Client: An arginine lies next to a histidine and several leucines on my target, a hemin ABC transporter ATP-binding protein. What suits a site like that?

The target sequence is: MNLGGRQLLDRVNLSLHKGELTVLLGPNGTGKSSLLKTFTSEIPFSGSTKLFGKPLNQWPSHALAKQMGVLPQHSQLTFNFTVREVVELGGLGLSAEKVQLNHIVCRNMMKCDVYHLADRSYPTLSGGEKQRVHFARVLTQLEQSGRDKVLLMDEPTSALDIQHQHRTLTIAKEIAHAGGIVVVVLHDLNLAAQYADRIVLLDGGQIVENGAPLQALTPMSIERVYHHSVNVMPHPLHGYPVVY

My starting minibinder is: MDVERMIDLFVIAVNFFFNGGVDAKIYDIDDIEELLDELEELLKEYEEENGEENYRDKLAKKFIRFMREELKRRR

In silico complex, binder last:
């Protein structure tokens, strides 16, 4: 992959698995967001991507739009919609009558803790509130995809307080464990360790580690990639690695 | 009229604005303007057949207007 005349990803091949929440980790500038964007076809690349066993370019666009939801890192929406209207934009592709659509929209707003904001003007929201509204929009988009959901999230927790960080990652993990494919770009190693089924660690446009959190997050792999010495030990109650 | 086609076009336009696209095709500004032209035509036919009282149709018109303003700004 090449952006602005430099190569960000060098012959990266990655398989995404049903039933797993995959976290992409790595220092800034290692191609995490760029790799995520190759799954959405926003950026051409020389590797390959398959979704549920089918090459991405063989999916009809309407089927792909129903199966793949993307939550970008930043929303640059300055238009004057209400929160409800923004979430309803996710529902434009649903086969649902008005009453059912209203129920889906309201349920997803409640799930993302933005229902109380439904009549607010979107531009007046905080960054964290805006991110939660877009998550509700994306969940609405995926409402009728069944078990074969694909959810791609680019730093979905960066603007959120701790309650909403965990709420967001819990929802993402539930979607994965119900049979979906979920990919999340995170920076926080401990959130990644707690929620990921699989960690992909990137450095210099290459995959350095690809496995379960205990295998992928070691003092050696973290020092190699982040150039900082850490300690890693199992969480005393839950067993996932704790990085300090 | 072709409701499935109209829905597909809305989904493409929404994904273009929020995500840059979620299918295997990269759309440029001219592609989206042509898409919006077709979408407005289909929406007009839908309203003539079914009436304009549906809230979804009102949201769709608001979104189309915003998209045209956004595309002008990006040129």
């Amino acid at each position: 992959m090449n952006l602005g005349g430099r190569q960000l990803l060098d012959r990266v091949n990655l398989s995404l698995h049903k039933g797993e929440l995959t976290v992409l980790l790595g220092p800034n500038g290692t191609g995490k967001s760029s790799l995520l964007k190759t799954f959405t076809s926003e950026i051409p690349f020389s590797g390959s991507t398959k979704l549920f066993g089918k090459p991405l370019n063989q999916w009809p666009s309407h089927a792909l739009a129903k199966q793949m939801g993307v939550l970008p890192q930043h929303s640059q929406l300055t238009f004057n919609f209400t929160v409800r209207e923004v979430v309803e934009l996710g529902g434009l592709g649903l086969s649902a009558e008005k009453v059912q659509l209203n129920h889906i929209v309201c349920r997803n707003m409640m799930k993302c803790d933005v229902y109380h904001l439904a009549d607010r003007s979107y531009p007046t929201l905080s960054g964290g509130e805006k991110q939660r509204v877009h998550f509700a929009r994306v969940l609405t988009q995926l409402e009728q995809s069944g078990r074969d959901k694909v959810l791609l999230m680019d730093e979905p927790t960066s603007a959120l307080d701790i309650q909403h960080q965990h709420r967001t990652l819990t929802i993402a993990k539930e979607i994965a464990h119900a049979g979906g494919i979920v990919v999340v770009v995170l920076h926080d190693l401990n959130l990644a360790a707690q929620y990921a089924d699989r960690i992909v660690l990137l450095d210099g446009g290459q995959i350095v580690e690809n496995g379960a959190p205990l295998q992928a997050l070691t003092p050696m792999s973290i020092e190699r990639v982040y150039h900082h010495s850490v300690n890693v030990m199992p969480h005393p109650l839950h067993g996932y690695p704790v990085v300090y | 009229m072709d409701v499935e086609r109209m829905i597909d076009l809305f989904v493409i336009a929404v994904n273009f604005f929020f995500n840059g696209g979620v299918d295997a095709k990269i759309y440029d500004i001219d592609d989206i303007e042509e898409l919006l032209d077709e979408l407005e035509e289909l929406l007009k036919e839908y309203e003539e057949e079914n009436g304009e009282e549906n809230y979804r149709d009102k949201l769709a018109k608001k979104f189309i207007r915003f998209m045209r303003e956004e595309l002008k700004r990006r040129r």

Consultant: That is target Arg137, with His134, Leu77 and Leu89. The binder's first helix covers them, while its third lies against target Phe79, Phe81, Glu85 and Glu88. All structures and binding effects here come from calculation, not experiment.

Client: Taking the starting design as the current lead, what does the binder mutation N19F do?

Consultant: Predicted binding is reduced. Binder Asn19 rests against target Val70. The ring also reaches Lys37, Thr40 and Glu42, but binder Val22 and Asp23 lose their hold on target Ala65 and Ser61. Bulk here may displace that neighboring loop.

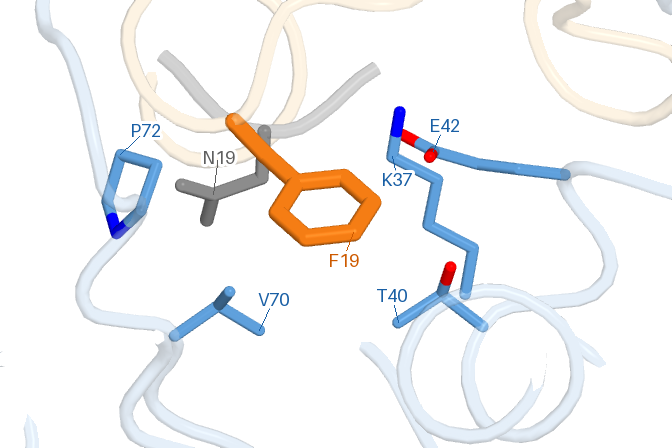
N19F near target Lys37, Thr40, Glu42 and Val70, with the old side chain gray, the new one orange and target residues blue. These views use one predicted model apiece and draw its polar contacts as dashes; the text follows the consensus of the predictions, so the two can differ.

Client: What about N15D with F18Y?

Consultant: That variant comes out far behind in the prediction. Binder Phe18 nestles among target Leu77, Leu89, His134 and Arg137; tyrosine trades Leu77 for Phe79. Asp15 meets target Ala65, which Asn15 only grazes. Either the added hydroxyl or the added charge could be responsible.

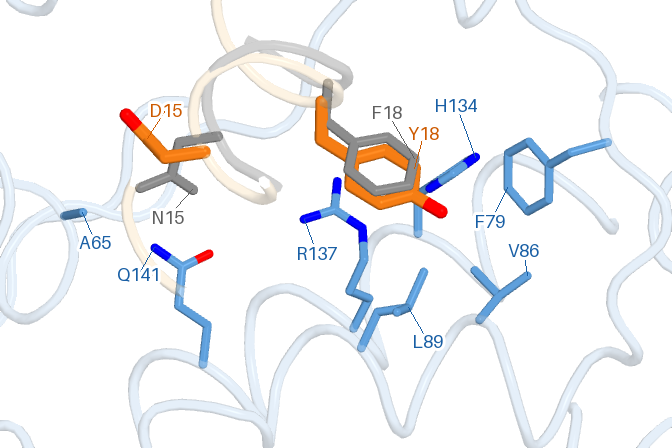
N15D and F18Y with target Ala65, Phe79, Leu89, His134 and Arg137.

Client: And F18P with Y55F?

Consultant: The calculation strongly disfavors the pair. Of the ring's four target partners, proline keeps only Leu77, and it tends to disrupt helices. Phe55, in a binder loop, still touches target Glu88 but lacks the hydroxyl that hydrogen-bonds to it. The binder also shifts, and the two effects cannot be separated.

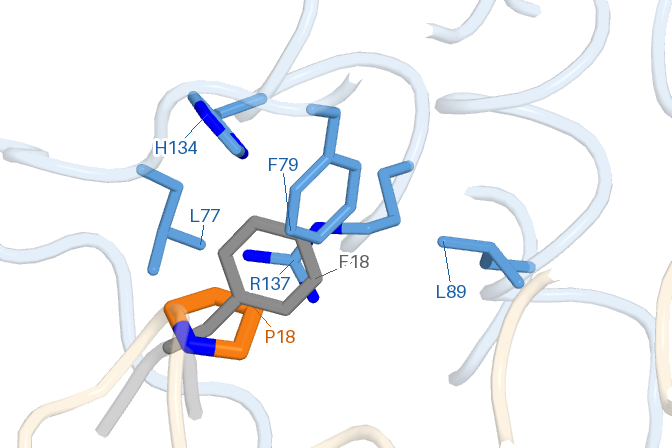
F18P with target Leu77, Leu89, His134 and Arg137.

Client: How do F17N and N19D fare together?

Consultant: This variant is less likely to bind, by the model. Binder Phe17 lies against target Leu77 and Phe79. With both mutations the binder repositions: Asn17 meets Pro72 instead, and Asp19 leaves Val70 for Gln76. New contacts near target His62 evidently do not compensate, though neither mutation can be singled out.

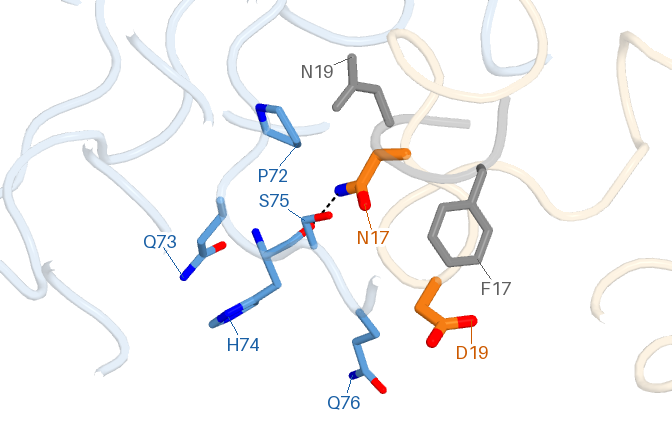
F17N and N19D near target Pro72 and Gln76, with the old binder laid onto the new pose.

Client: Suppose F18Y is paired with L59H?

Consultant: That is predicted to be very damaging. Tyr18 retains all four of the phenylalanine's partners. On the third helix, binder Leu59 spans target Phe81, Glu85, Glu88 and Leu89; histidine gains a hydrogen bond to Glu88 but gives up Phe81 and Leu89. Lost hydrophobic packing may contribute, as may the tyrosine hydroxyl.

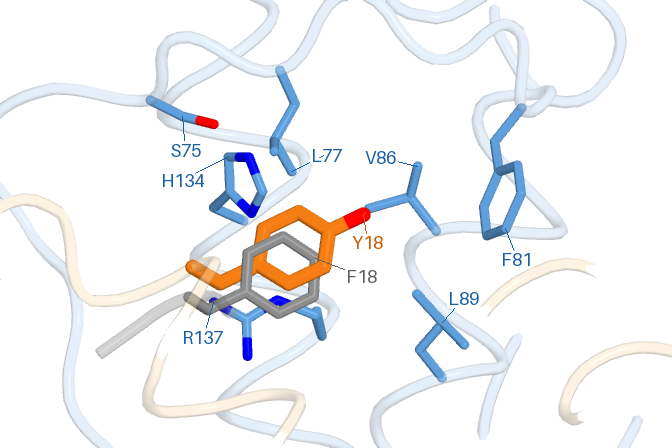
F18Y with target Leu77, Leu89, His134 and Arg137.

Client: What happens with A24P?

Consultant: It is predicted to be tolerated, with no real gain. Binder Ala24 touches target Asn57, and proline adds Ser41. This loop seems to accommodate the rigid ring without profiting from it. The current lead stays.

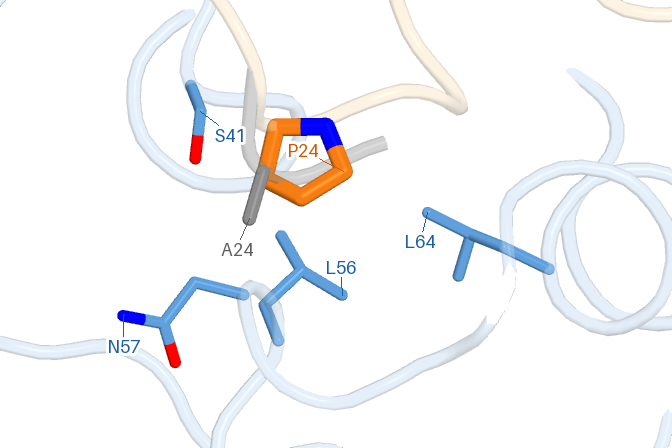
A24P beside target Ser41 and Asn57.

Client: And K62S?

Consultant: The calculation disfavors it. Binder Lys62 forms a salt bridge with target Glu85, hydrogen-bonds to the backbone of Asn80 and lays its chain along Phe81. Serine merely brushes Phe81, so both length and positive charge probably matter.

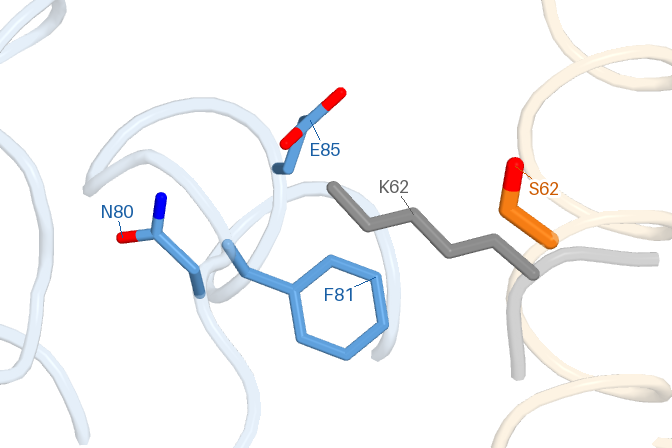
K62S with target Asn80, Phe81 and Glu85.

Client: What of F18V with L59K?

Consultant: Predicted binding is sharply reduced. Val18 reaches only target Arg137. Lys59 forms salt bridges with target Glu85 and Glu88 but abandons the leucine's packing on Phe81 and Leu89. The new charge pairs apparently cannot offset the hydrophobic contact lost across both positions.

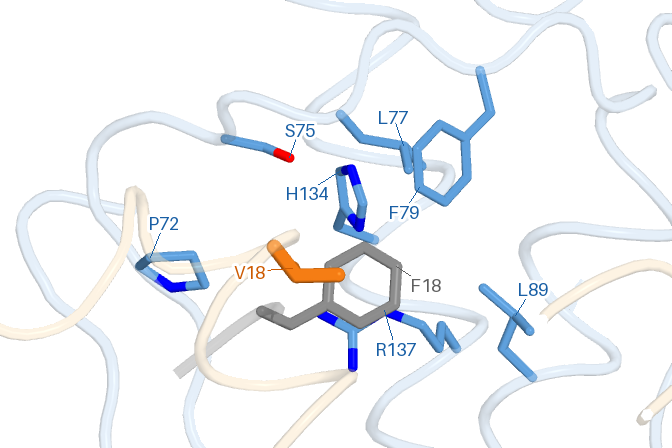
F18V with target Leu77, Leu89, His134 and Arg137.

Client: How does N19L compare?

Consultant: It comes out behind in the prediction. Leucine touches target Val70 just as asparagine does, while binder Val22 slips off target Ala65. Since phenylalanine also loses, this position may prefer a small polar side chain, though the contacts explain little.

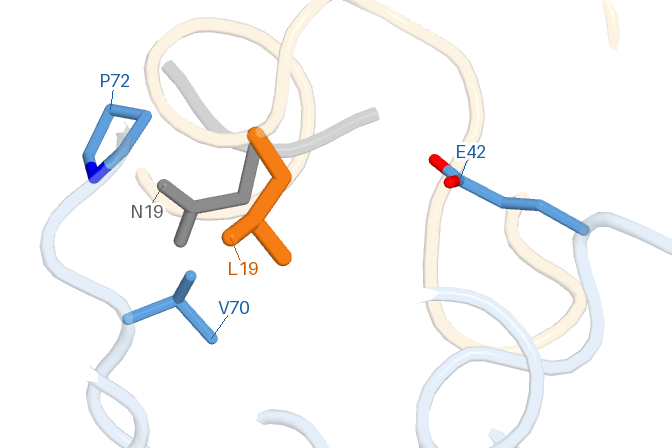
N19L near target Glu42, Val70 and Pro72.

Client: And V11I?

Consultant: Predicted binding is essentially unchanged. Isoleucine keeps the valine's contact with target Ala65 and adds His62, while binder Asp23 loses target Ser61. There seems to be room on this part of the first helix for an extra carbon, but the mutation is not kept.

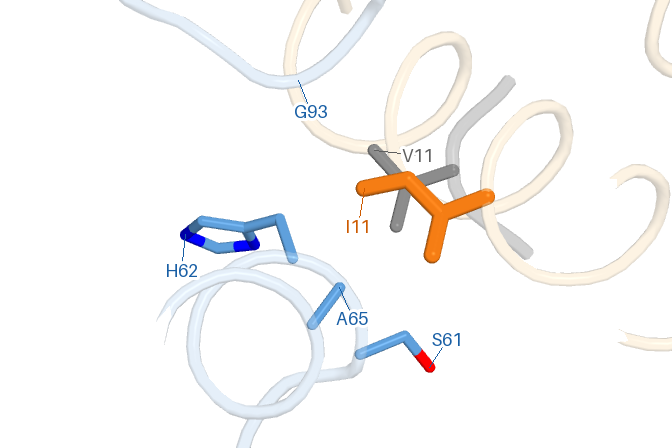
V11I beside target Ser61, His62 and Ala65.

Client: What about V22A with L59F?

Consultant: The model makes that variant less likely to bind. Ala22 touches target Thr40 and Met68 instead of Ala65. Phe59 gains target Leu92 but loses Phe81, and binder Lys62 drops its hydrogen bond to target Asn80. The ring may crowd that lysine, although the alanine could equally be at fault.

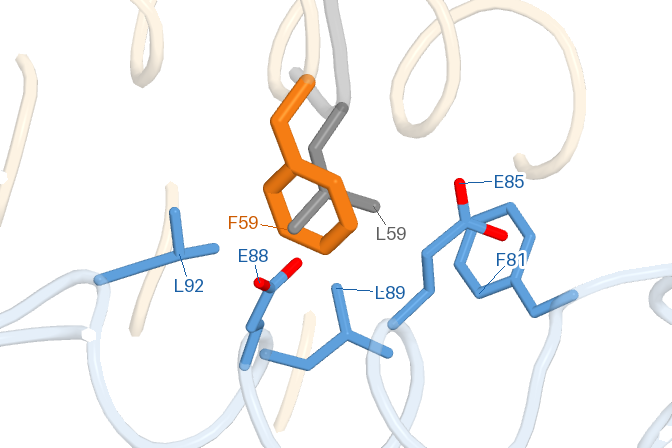
L59F with target Phe81, Glu85, Glu88, Leu89 and Leu92.

Client: What does F18Y do alone?

Consultant: It falls far behind in the prediction. Tyrosine still meets target Leu89, His134 and Arg137, but Leu77 is lost and the binder shifts. The hydroxyl gains no hydrogen bond to the target, so I infer it is a poor fit in this pocket. That could suffice to explain both earlier pairs containing F18Y, leaving N15D and L59H unresolved.

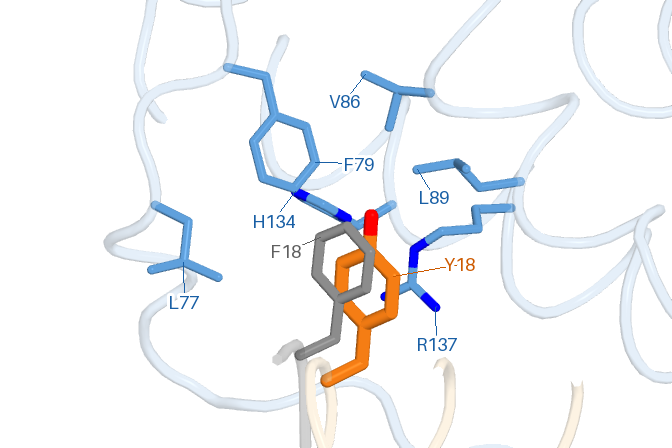
F18Y with target Leu77, Leu89, His134 and Arg137.

Client: How about I7Q with N54H?

Consultant: The pair is predicted to be advantageous and becomes the current lead. Binder Ile7 simply rests on target Gly93; glutamine keeps that contact and hydrogen-bonds to Ser95 and the backbone of Leu94. An amide suits a loop with free polar groups. Binder position 54 has no lasting target contact either way, but neighboring Tyr55 gains a hydrogen bond to the backbone of target Ala96 and packs against Glu97 and Lys98. Glutamine offers the more direct explanation, yet histidine could help indirectly.

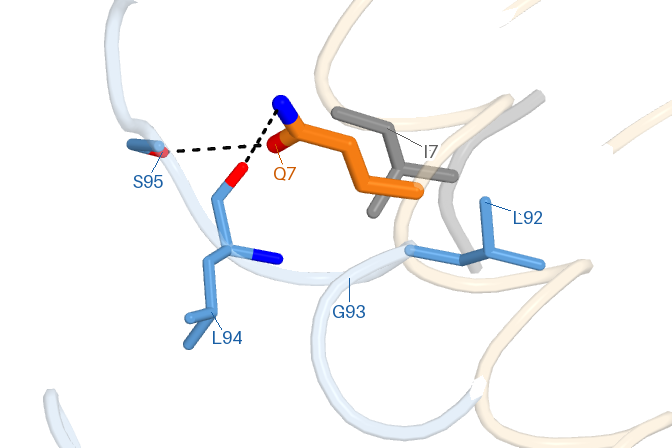
I7Q beside target Gly93, Leu94 and Ser95.

Client: With those carried forward, what does F17Q do?

Consultant: Predicted binding is improved, making this variant the current lead. Binder Phe17 leans on target Leu77, whereas glutamine hydrogen-bonds to the backbone of Gln76. This position apparently gains more from a polar link than from a ring. The shorter asparagine made no such bond earlier, though N19D accompanied it.

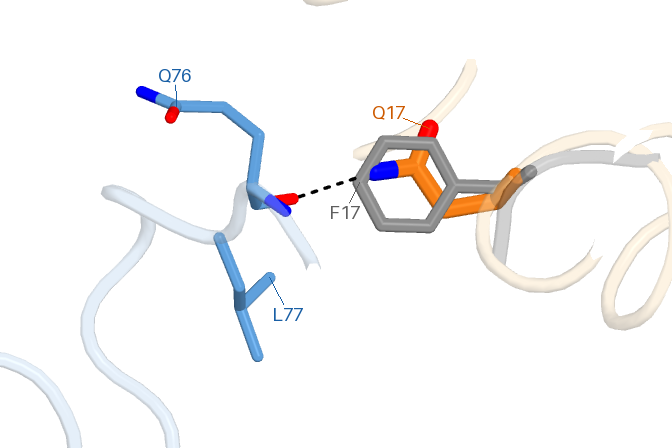
F17Q beside target Gln76 and Leu77.

Client: And F18I on that background?

Consultant: It is disfavored by the calculation. Isoleucine keeps target Leu77, His134 and Arg137 and adds a backbone-to-backbone hydrogen bond with Gln76, but no longer reaches Leu89. Binder Asn15 also loses a hydrogen bond to target Gln141. Hydrophobicity alone seems insufficient without the ring's shape and reach.

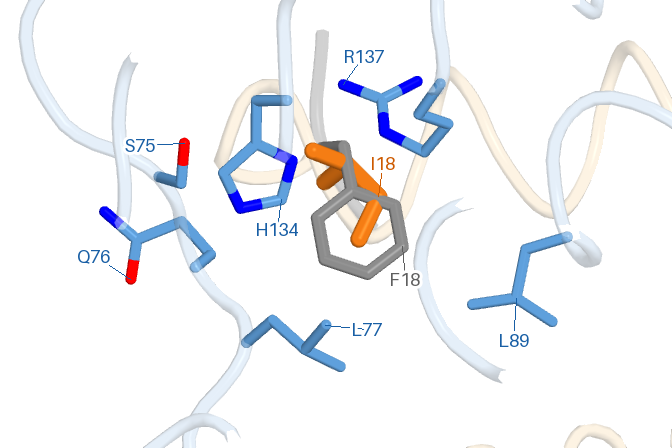
F18I with target Gln76, Leu77, Leu89, His134 and Arg137.

Client: What about G20A with F63Y?

Consultant: That variant is predicted to be damaging. Binder loop position 20 only skims target Glu42 with either residue. Binder Phe63 packs against target Leu89 and Leu92, and tyrosine keeps just Leu89. A hydroxyl may sit badly among leucines, or the loop may need glycine's flexibility.

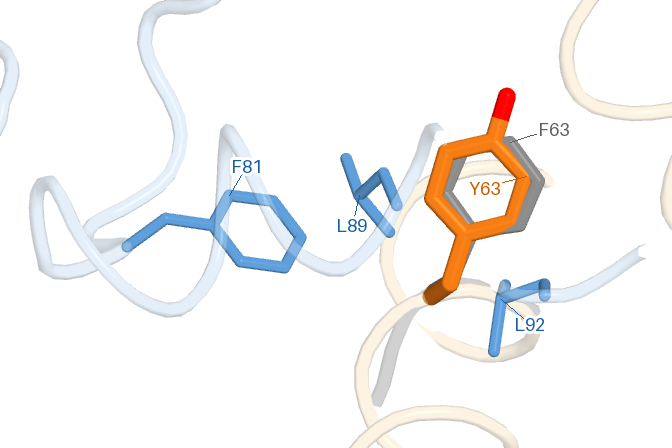
F63Y with target Phe81, Leu89 and Leu92.

Client: Which design is best overall?

Consultant: The one carrying I7Q, F17Q and N54H. Its predicted binding is greatly improved over the start, and its interface is modelled with confidence.

Its sequence is: MDVERMQDLFVIAVNFQFNGGVDAKIYDIDDIEELLDELEELLKEYEEENGEEHYRDKLAKKFIRFMREELKRRR

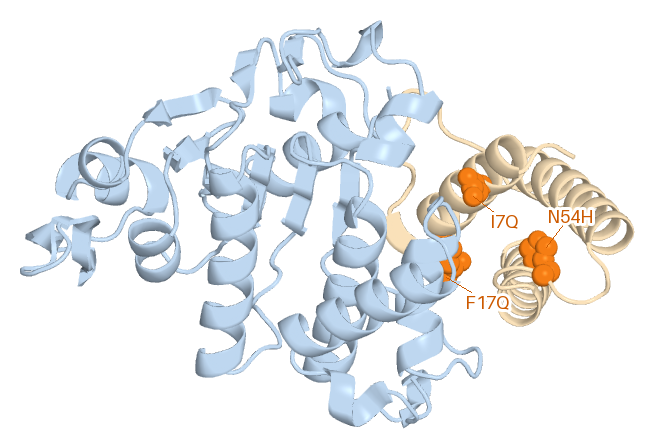
The final complex, with the target pale blue, the binder pale orange and the side chains changed by I7Q, F17Q and N54H as orange spheres.

Client: So what does this target want from a binder?

Consultant: The predictions favor a hydrophobic center with polar links around it. Binder Phe18 fills the pocket formed by target Leu77, Leu89, His134 and Arg137. Binder Leu59, Phe63 and Phe66 cover the adjoining patch, from target Phe79 and Phe81 to Leu92, though the case for those exact side chains is less direct.

Around that center, the model prefers a long, positive Lys62 facing target Glu85, and glutamines at binder positions 17 and 7 reaching target Gln76 and the Leu94–Ser95 loop, the latter seen only together with His54. Binder positions 11 and 24 allow modest changes. The calculations argue against adding a hydroxyl to Phe18 or replacing its ring, putting large hydrophobic residues at position 19, and cutting Lys62 down to serine.